The target is Glutaredoxin 1 from Pseudomonadota: MITVYTKDFCPFCVQAKKQLDTMGFEYKEINIEADAKTRNWLIEQGHRTMPQIYHNGKLLVEGGAQGLAKLTEDEIRTLTGEFDFDISMKL

The starting binder is a nanobody, numbered sequentially along its chain: QVQLQESGGGLVQPGGSLRLSCAASGSSISNYDLGWYRQDPGKGRELVALINDGGFAIYAGSVKGRFTISRDNAKNTVYLEMSSLKPEDTAVYYCNAETNDFPGPYLEFWGQGTQVTVSS

Folding the sequences together gives this model.
Amino acid sequence: MITVYTKDFCPFCVQAKKQLDTMGFEYKEINIEADAKTRNWLIEQGHRTMPQIYHNGKLLVEGGAQGLAKLTEDEIRTLTGEFDFDISMKL
Amino acid sequence: QVQLQESGGGLVQPGGSLRLSCAASGSSISNYDLGWYRQDPGKGRELVALINDGGFAIYAGSVKGRFTISRDNAKNTVYLEMSSLKPEDTAVYYCNAETNDFPGPYLEFWGQGTQVTVSS
């Protein structure tokens, strides 16, 4: 499951979600503005910007929306293991 | 804090081009997301283009392919190159700088705006 962490008033968050929608990926969105525990957890991971994109509790890509924009549809499918059920390909 | 001043607006015919500039002072722009917004009278401001501190740019759908945002951190300046201008691009264009550090406080700074009019 892809998770997109967002905040209010975040055009780069909108861009990342639009990319995933256009490519046909399912994801859940977690807006950190109302969830201090999640916000603090993201700070502890070293993140400074939104969005951040995770898959099954691990970072999918460095660089948020910019990093996601560099990935092709096939690269995202490989990182999420949608072709072969091998979750270790996430590395 | 950051002070922003736009220039380069004016009257242009449909299909024409303009380059907007936004000179920043008071602080370096290198740590900010920089943007251009536009507004018709009586309406809210809409995003035209935004560029992050790493140079990644996004655009409103209505201007994609026609407008290009860029930043020159050494000159403390952000630009909007506008081409293939249409009457619906007529608006006051505002330069914007926003903090890009979500653990820190959200701060935003705005210029005074520059008028772009696309008309025959």

All structures and outcomes here are computer predictions of binding, not measurements.

## Round 1

What follows from Gly54Asn in the binder's CDR2, where the glycine has no steady target contact?

Predicted binding is stronger, and this variant becomes the running best. Asn54 only grazes the target's Gln66, too little contact to explain the gain.

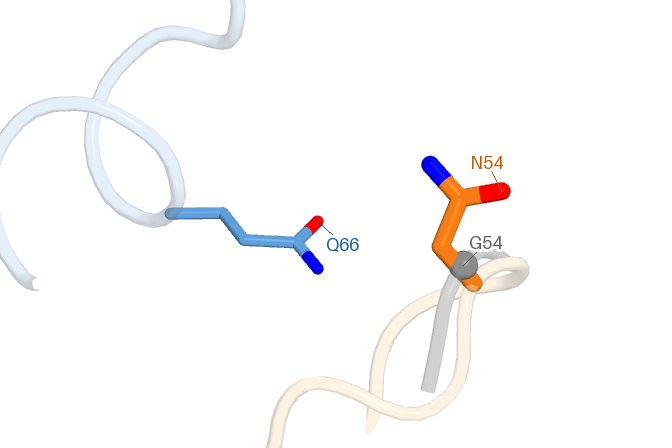
Gly54Asn near the target's Gln66, with the old side chain gray, the new one orange and target residues blue. Throughout, dashed lines are the polar contacts of just the one model drawn; the text counts only contacts that most of the models share.

## Round 2

The binder's Asp33 in CDR1 touches the target's Phe12. In CDR3, Tyr106 meets the target's Phe9, while Phe102 nestles among its Ile32, Arg39, Leu42, Ile43 and His47 through Met50, with backbone hydrogen bonds to Arg39 and Arg48. How does Asp33Arg/Phe102Lys/Tyr106Leu fare?

The predicted loss is large, and the running best stays. No reliable binding pose emerges. Lysine probably suits a partly hydrophobic, arginine-lined pocket poorly, though any of the replacements could contribute.

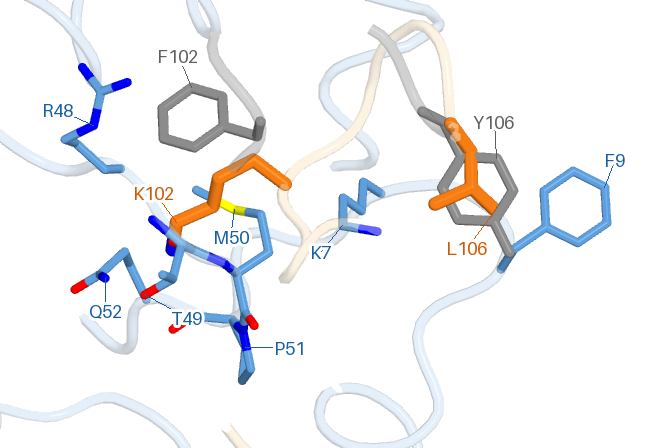
Phe102Lys/Tyr106Leu overlaid on the earlier design's pose, with target residues including Phe9, Arg48 and Met50.

## Round 3

Ile58 in CDR2 rests against the target's Pro11, Phe12 and Gln15. What does Ile58His do?

Computed binding goes down sharply, so isoleucine stays. The model cannot place the variant with confidence. A flat, polar ring probably fits this largely nonpolar helix surface less well than a branched hydrocarbon.

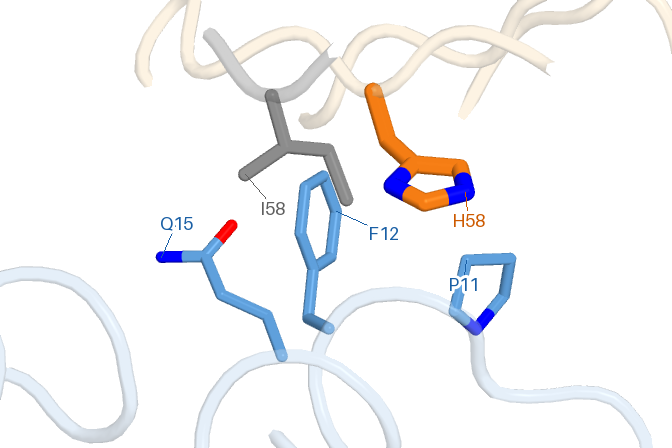
Ile58His beside the target's Pro11, Phe12 and Gln15.

## Round 4

Pro103 in CDR3 touches the target's Ile43 and Arg48, and its backbone hydrogen-bonds to Arg39. What is the effect of Pro103Val?

It is expected to help, and joins the running best. Val103 keeps the same contacts, while the binder's Asp101 now lies against the target's Arg48 and Phe102 leaves the target's Leu42. Removing proline's ring may let the loop settle differently while preserving a compact, nonpolar side chain.

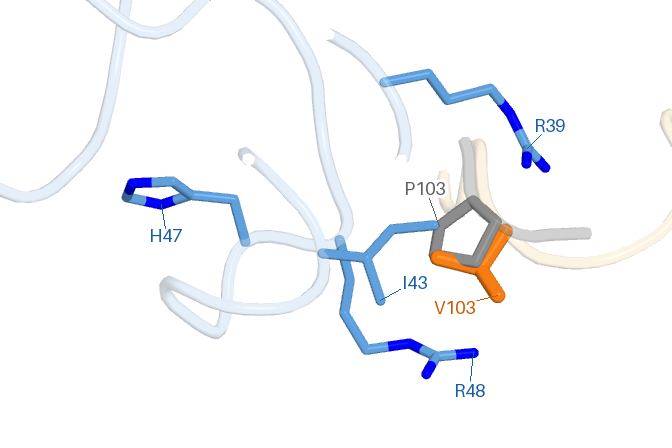
Pro103Val with the target's Arg39, Ile43, His47 and Arg48.

## Round 5

Asp101 in CDR3 lies against the target's Arg48, forming a salt bridge. What comes of Asp101Trp?

Predicted binding is much weaker, and aspartate is retained. Trp101 only brushes the target's Arg48 and Thr49, and the binder's Val103 loses its hydrogen bond to the target's Arg39. The bulky ring gives up the charge pairing and may also displace the loop.

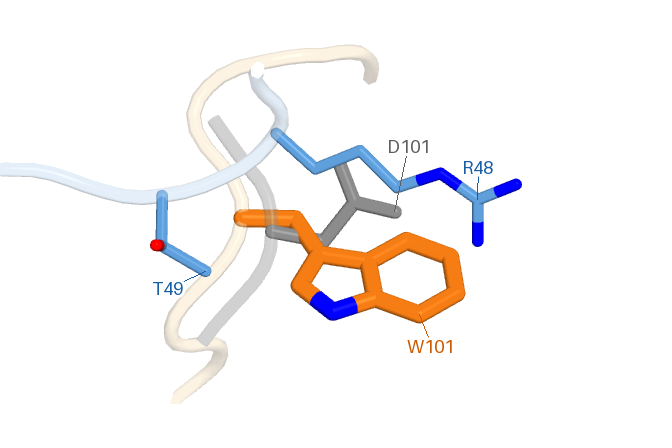
Asp101Trp near the target's Arg48 and Thr49.

## Round 6

In the running best, Asn31 in CDR1 and Tyr106 in CDR3 have no lasting target contact, and Asp33 grazes the target's Phe12. How does Asn31Gly/Asp33Asn/Tyr106Arg compare?

This is a predicted gain, and all three carry forward. Gly31 makes no steady contact, but Asn33 settles against the target's Phe12 and Arg106 against its Phe9. The binder's Glu98 also gains a salt bridge to the target's Lys7. A neutral amide and an arginine can both sit well on aromatic rings, but no replacement can be credited individually.

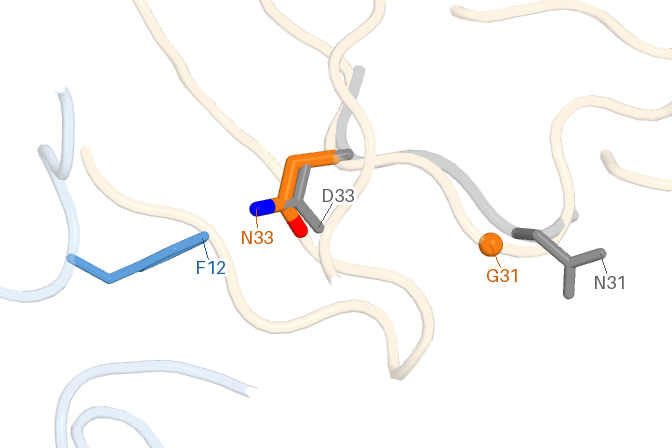
Asp33Asn/Asn31Gly with the target's Phe12.

## Round 7

Asn100 in CDR3 touches the target's Thr49, while the binder's Tyr32 and Gly104 lack steady contacts. What happens with Tyr32Phe/Asn100Ala/Gly104Leu?

Computed binding holds about level, leaving the running best in place. Phe32 stays clear, Ala100 skims the target's Arg48 and Thr49, and Leu104 skims its Arg48. The binder's Val103 loses its hydrogen bond to the target's Arg39. These positions seem peripheral, although opposing effects could cancel.

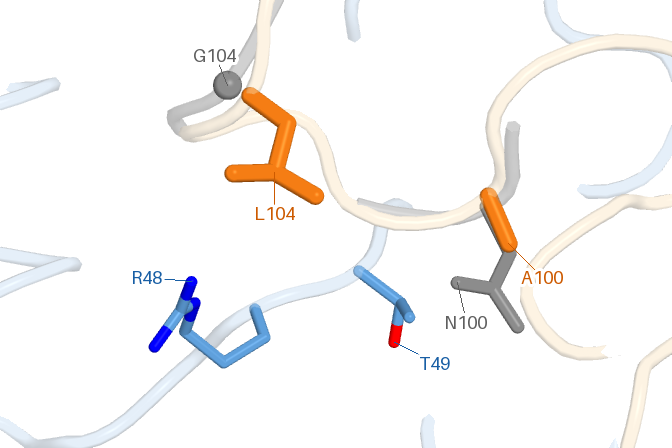
Asn100Ala/Gly104Leu near the target's Arg48 and Thr49.

## Round 8

Asn52 in CDR2 sits against the target's Phe12 and hydrogen-bonds to its Gln66. What does Asn52Phe bring?

It is expected to hurt badly and is dropped. The modelled complex has no dependable arrangement. Phenylalanine cannot supply the side-chain hydrogen bond and is probably too large for this spot.

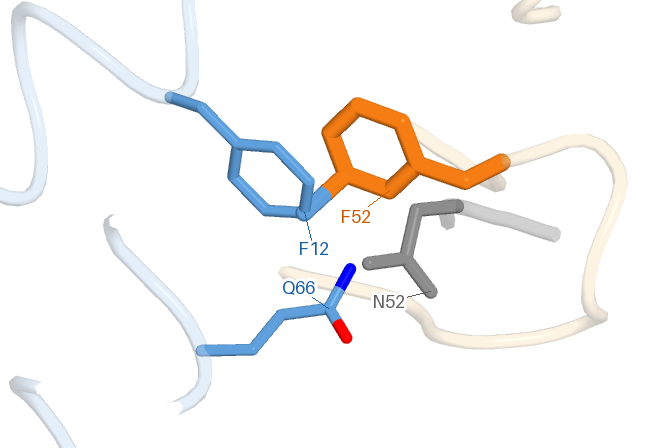
Asn52Phe with the target's Phe12 and Gln66.

## Round 9

Gly104 in CDR3 has no regular partner on the target. What does Gly104Leu do by itself?

Predicted binding is essentially unchanged, so glycine remains. Leu104 finds no partner either, and the binder's Asn100 slips off the target's Thr49. A hydrophobic side chain presumably offers little without a surface to cover.

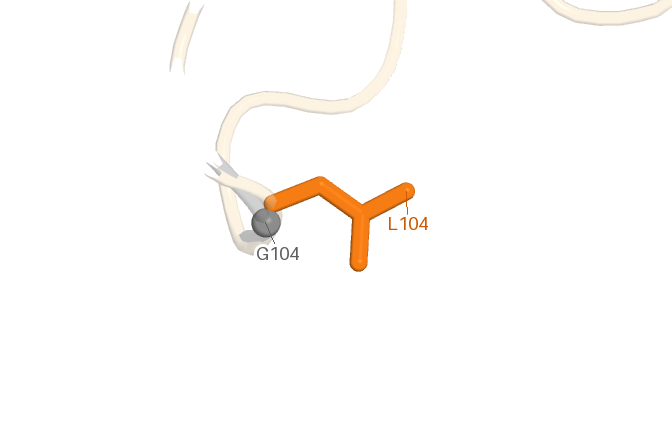
Gly104Leu, with no target residue close enough to draw.

## Round 10

Leu50 in CDR2 covers the target's Pro11 and Phe12, Asp101 touches its Arg48, and Phe102 fills the pocket between its Arg39 helix and Arg48 loop. How does Leu50Phe/Asp101Gly/Phe102Met turn out?

Computed binding goes down, and none is kept. Phe50 preserves leucine's contacts, while Gly101 merely grazes the target's Lys7 and Arg39. Met102 stays in the pocket and reaches the target's Leu42, but loses Ile32 and the backbone bond to Arg48. The binder's Asn100 gains hydrogen bonds, yet its Glu98 loses the salt bridge to the target's Lys7, which now lies near the binder's like-charged Arg106. Poorer pocket fit and charge pairing may share the blame.

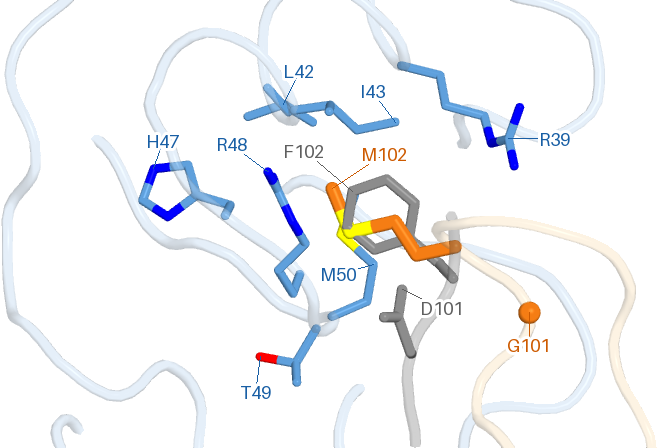
Phe102Met/Asp101Gly with target residues including Arg39, Leu42, Arg48 and Met50.

## Round 11

Phe56 in CDR2 spans the target's Phe12, Ala65, Gln66 and Ala69. Phe102 occupies the pocket, with Val103 alongside on the target's Ile43 and Arg48. What results from Phe56Ser/Phe102Leu/Val103Phe?

Predicted binding is far weaker, so the running best stands. No trustworthy pose is found. Removing an aromatic ring from each of two contact patches is a plausible cause, as is extra bulk at 103.

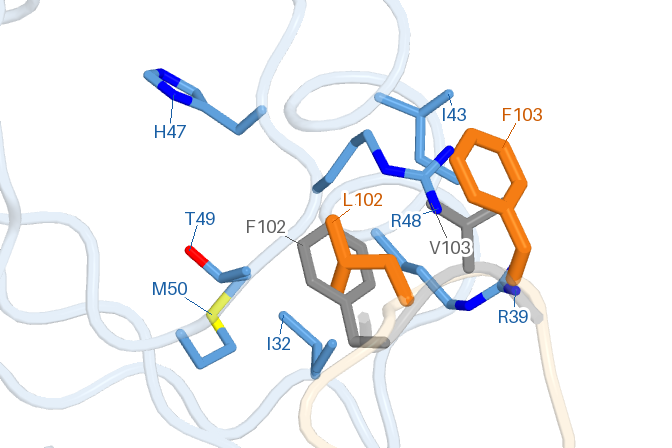
Phe102Leu/Val103Phe with target residues including Ile32, Arg39, Ile43 and Arg48.

## Round 12

The binder's Phe102 reaches from the target's Ile32, Arg39 and Ile43 to its His47 through Met50 loop. What about Phe102Pro?

A large predicted loss rules it out. Pro102 touches only the target's Arg48, Thr49 and Met50, and both of the position's backbone hydrogen bonds vanish. The binder's Asn100 gains bonds to the target's Met50, but Glu98 loses its salt bridge and Val103 its hydrogen bond. Proline lacks a backbone NH and is probably too short to fill the pocket.

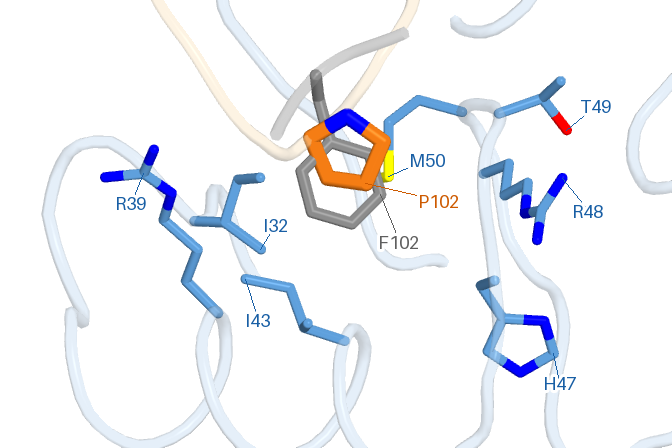
Phe102Pro with target residues including Arg39, Arg48, Thr49 and Met50.

## Round 13

The binder's Asn52 contacts the target's Phe12 and Gln66, Ile58 its Pro11, Phe12 and Gln15, and Val103 its Arg39, Ile43 and Arg48. How does Asn52Glu/Ile58His/Val103Tyr perform?

Computed binding drops steeply, and the set is discarded. The variant's placement is uncertain. Ile58His caused a large predicted loss alone, so this says little about the other two replacements.

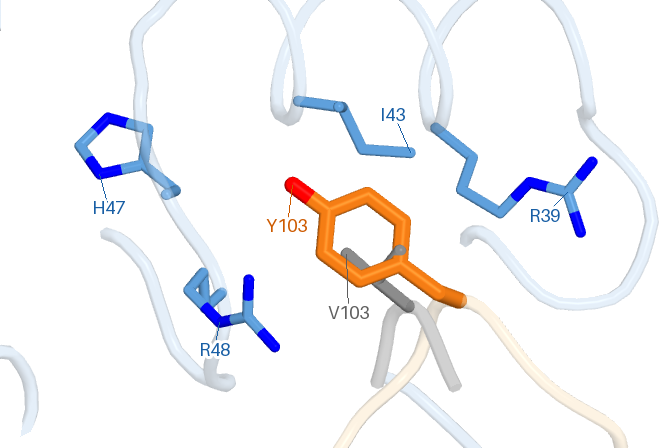
Val103Tyr with the target's Arg39, Ile43, His47 and Arg48.

## Round 14

The binder's Asn52 meets the target's Phe12 and Gln66, Val103 its Arg39, Ile43 and Arg48, and Arg106 its Phe9. What is expected of Asn52Lys/Val103Pro/Arg106Trp?

The combination is expected to hurt greatly and is not adopted. Modelling gives no convincing pose. Proline undoes the predicted gain of round 4, and a long, charged lysine may fit poorly at 52, but the contributions cannot be separated.

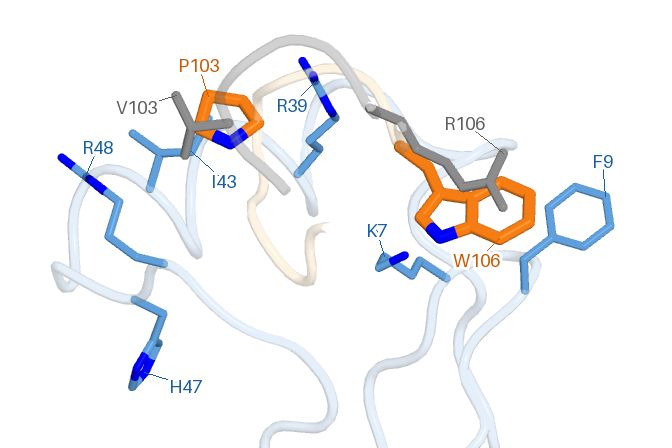
Val103Pro/Arg106Trp with target residues including Phe9, Arg39, Ile43 and Arg48.

## Round 15

Ser28 in CDR1 makes no steady contact with the target. Where does Ser28Ile lead?

Computed binding stays about the same, and serine is kept. Ile28 also remains away from the target, which likely explains the indifference.

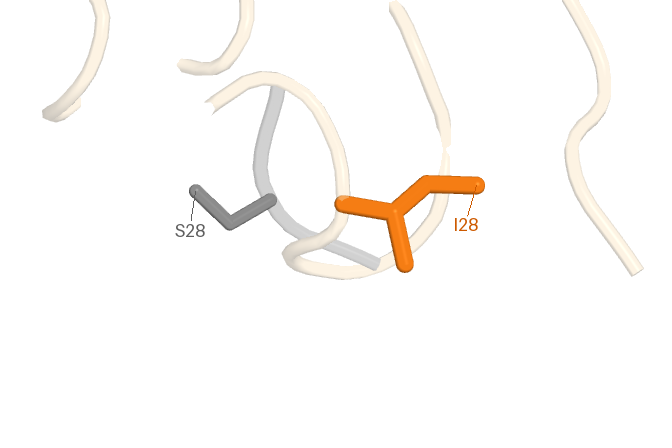
Ser28Ile, with no target residue within drawing range.

## Round 16

The binder's Phe102 lines the pocket and makes backbone hydrogen bonds to the target's Arg39 and Arg48. What does Phe102His yield?

Predicted binding is weaker, so phenylalanine stays. His102 keeps the bond to the target's Arg48, touches its Lys7, Thr49 and Met50, and hydrogen-bonds to the Met50 backbone. However, it leaves the target's Ile32, Arg39, Ile43 and His47. Aromaticity alone seems insufficient, as the smaller, polar ring gives up much of the pocket.

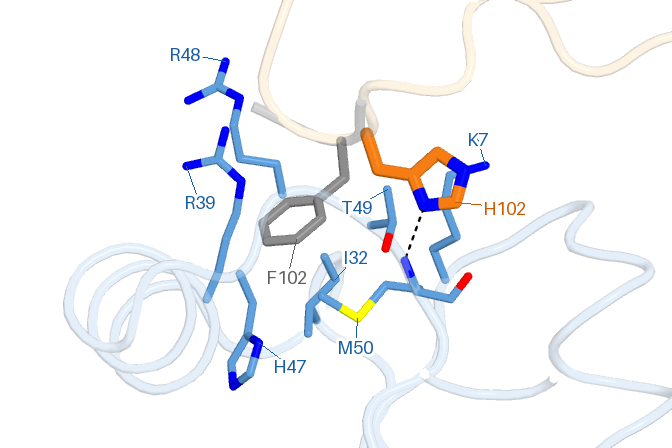
Phe102His with target residues including Lys7, Arg39, Arg48 and Met50.

## Round 17

The binder's Leu50 touches the target's Pro11 and Phe12, Phe56 its Phe12, Ala65, Gln66 and Ala69, and Asp101 its Arg48. How does Leu50Arg/Phe56Leu/Asp101Thr do?

The predicted loss is severe, and nothing carries forward. Arg50 keeps leucine's contacts, Leu56 no longer reaches the target's Ala69, and Thr101 hydrogen-bonds to its Arg48 backbone. The binder's Asn54 engages the target's Gln66, but Asn52 loses its hydrogen bond, Glu98 its salt bridge, and framework Leu47 its contact with the target's Pro11. A charge on a nonpolar patch, reduced coverage and a lost acid could all contribute.

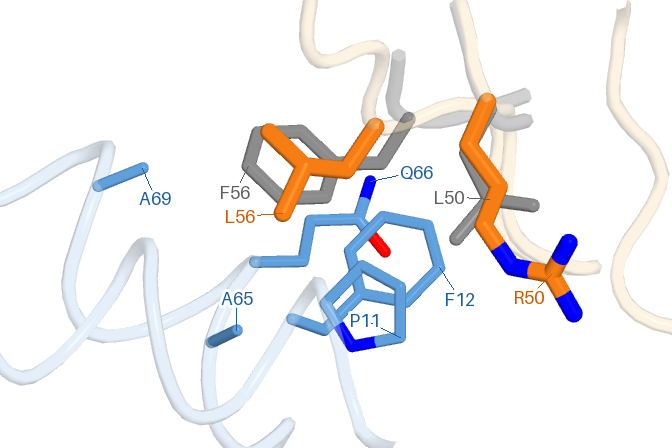
Phe56Leu/Leu50Arg with the target's Pro11, Phe12, Ala65, Gln66 and Ala69.

## Round 18

Ile51 in CDR2 only brushes the target's Phe12. What is the outcome of Ile51Leu?

Computed binding goes down, and isoleucine remains. Leu51 makes the same faint contact, so the contacts do not explain the result. The different branching might alter how CDR2 is supported.

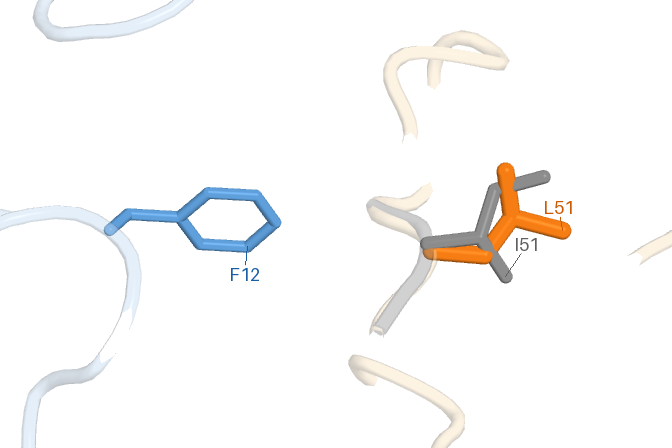
Ile51Leu near the target's Phe12.

## Round 19

Asn100 in CDR3 leans on the target's Thr49. What does Asn100Ala do alone?

There is no clear predicted change, and the running best is retained. Ala100 just skims the target's Arg48 and Thr49, suggesting that the asparagine side chain contributes little.

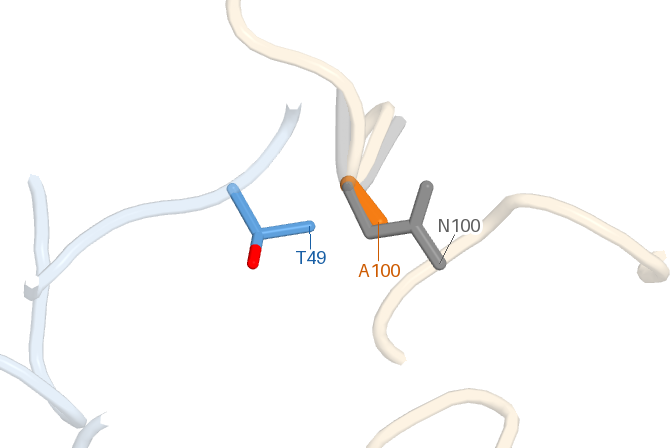
Asn100Ala beside the target's Thr49.

## The overall best design

The best design carries Asn31Gly/Asp33Asn/Gly54Asn/Pro103Val/Tyr106Arg from rounds 1, 4 and 6. Its predicted binding is much stronger than the starting nanobody's, and its interface is modelled with confidence.

Its sequence is: QVQLQESGGGLVQPGGSLRLSCAASGSSISGYNLGWYRQDPGKGRELVALINDNGFAIYAGSVKGRFTISRDNAKNTVYLEMSSLKPEDTAVYYCNAETNDFVGPRLEFWGQGTQVTVSS

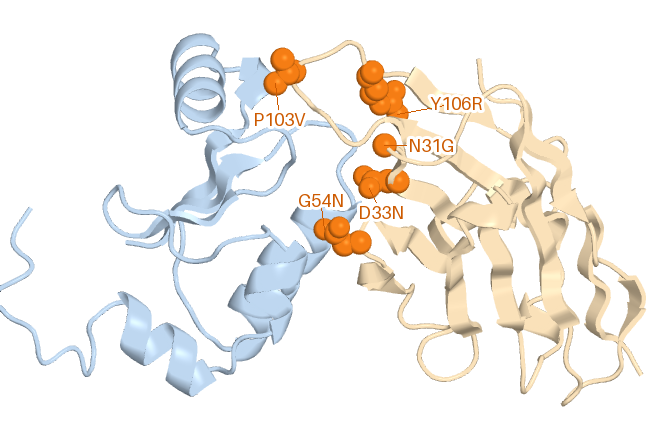
The final complex, with the target pale blue, the binder pale orange and side chains that differ from the start as orange spheres.

## What the predictions favor

The predictions favor a binder that covers two patches. In the pocket between the target's Arg39 helix and Arg48 loop, they prefer a large, nonpolar ring, the binder's Phe102, secured by backbone hydrogen bonds. Beside it they favor compact Val103 over proline, and acidic Asp101 near the target's Arg48.

Around the target's Pro11 and Phe12, they favor hydrophobic Leu50, Phe56 and Ile58 on the binder, with a small, polar Asn52 bonding to the target's Gln66. The evidence for Leu50 and Phe56 comes only from combined replacements, as does that for Asn33 and Arg106 on the target's aromatic rings. The binder's Asn54 and Ile51 are preferred despite minimal contact, and its Glu98 pairs with the target's Lys7 but is never varied.

The predictions argue against smaller or polar residues at binder position 102, bulky rings at 52 and 101, and histidine at 58. The hydrophobic replacements tried at 28, 100 and 104 bring no computed benefit.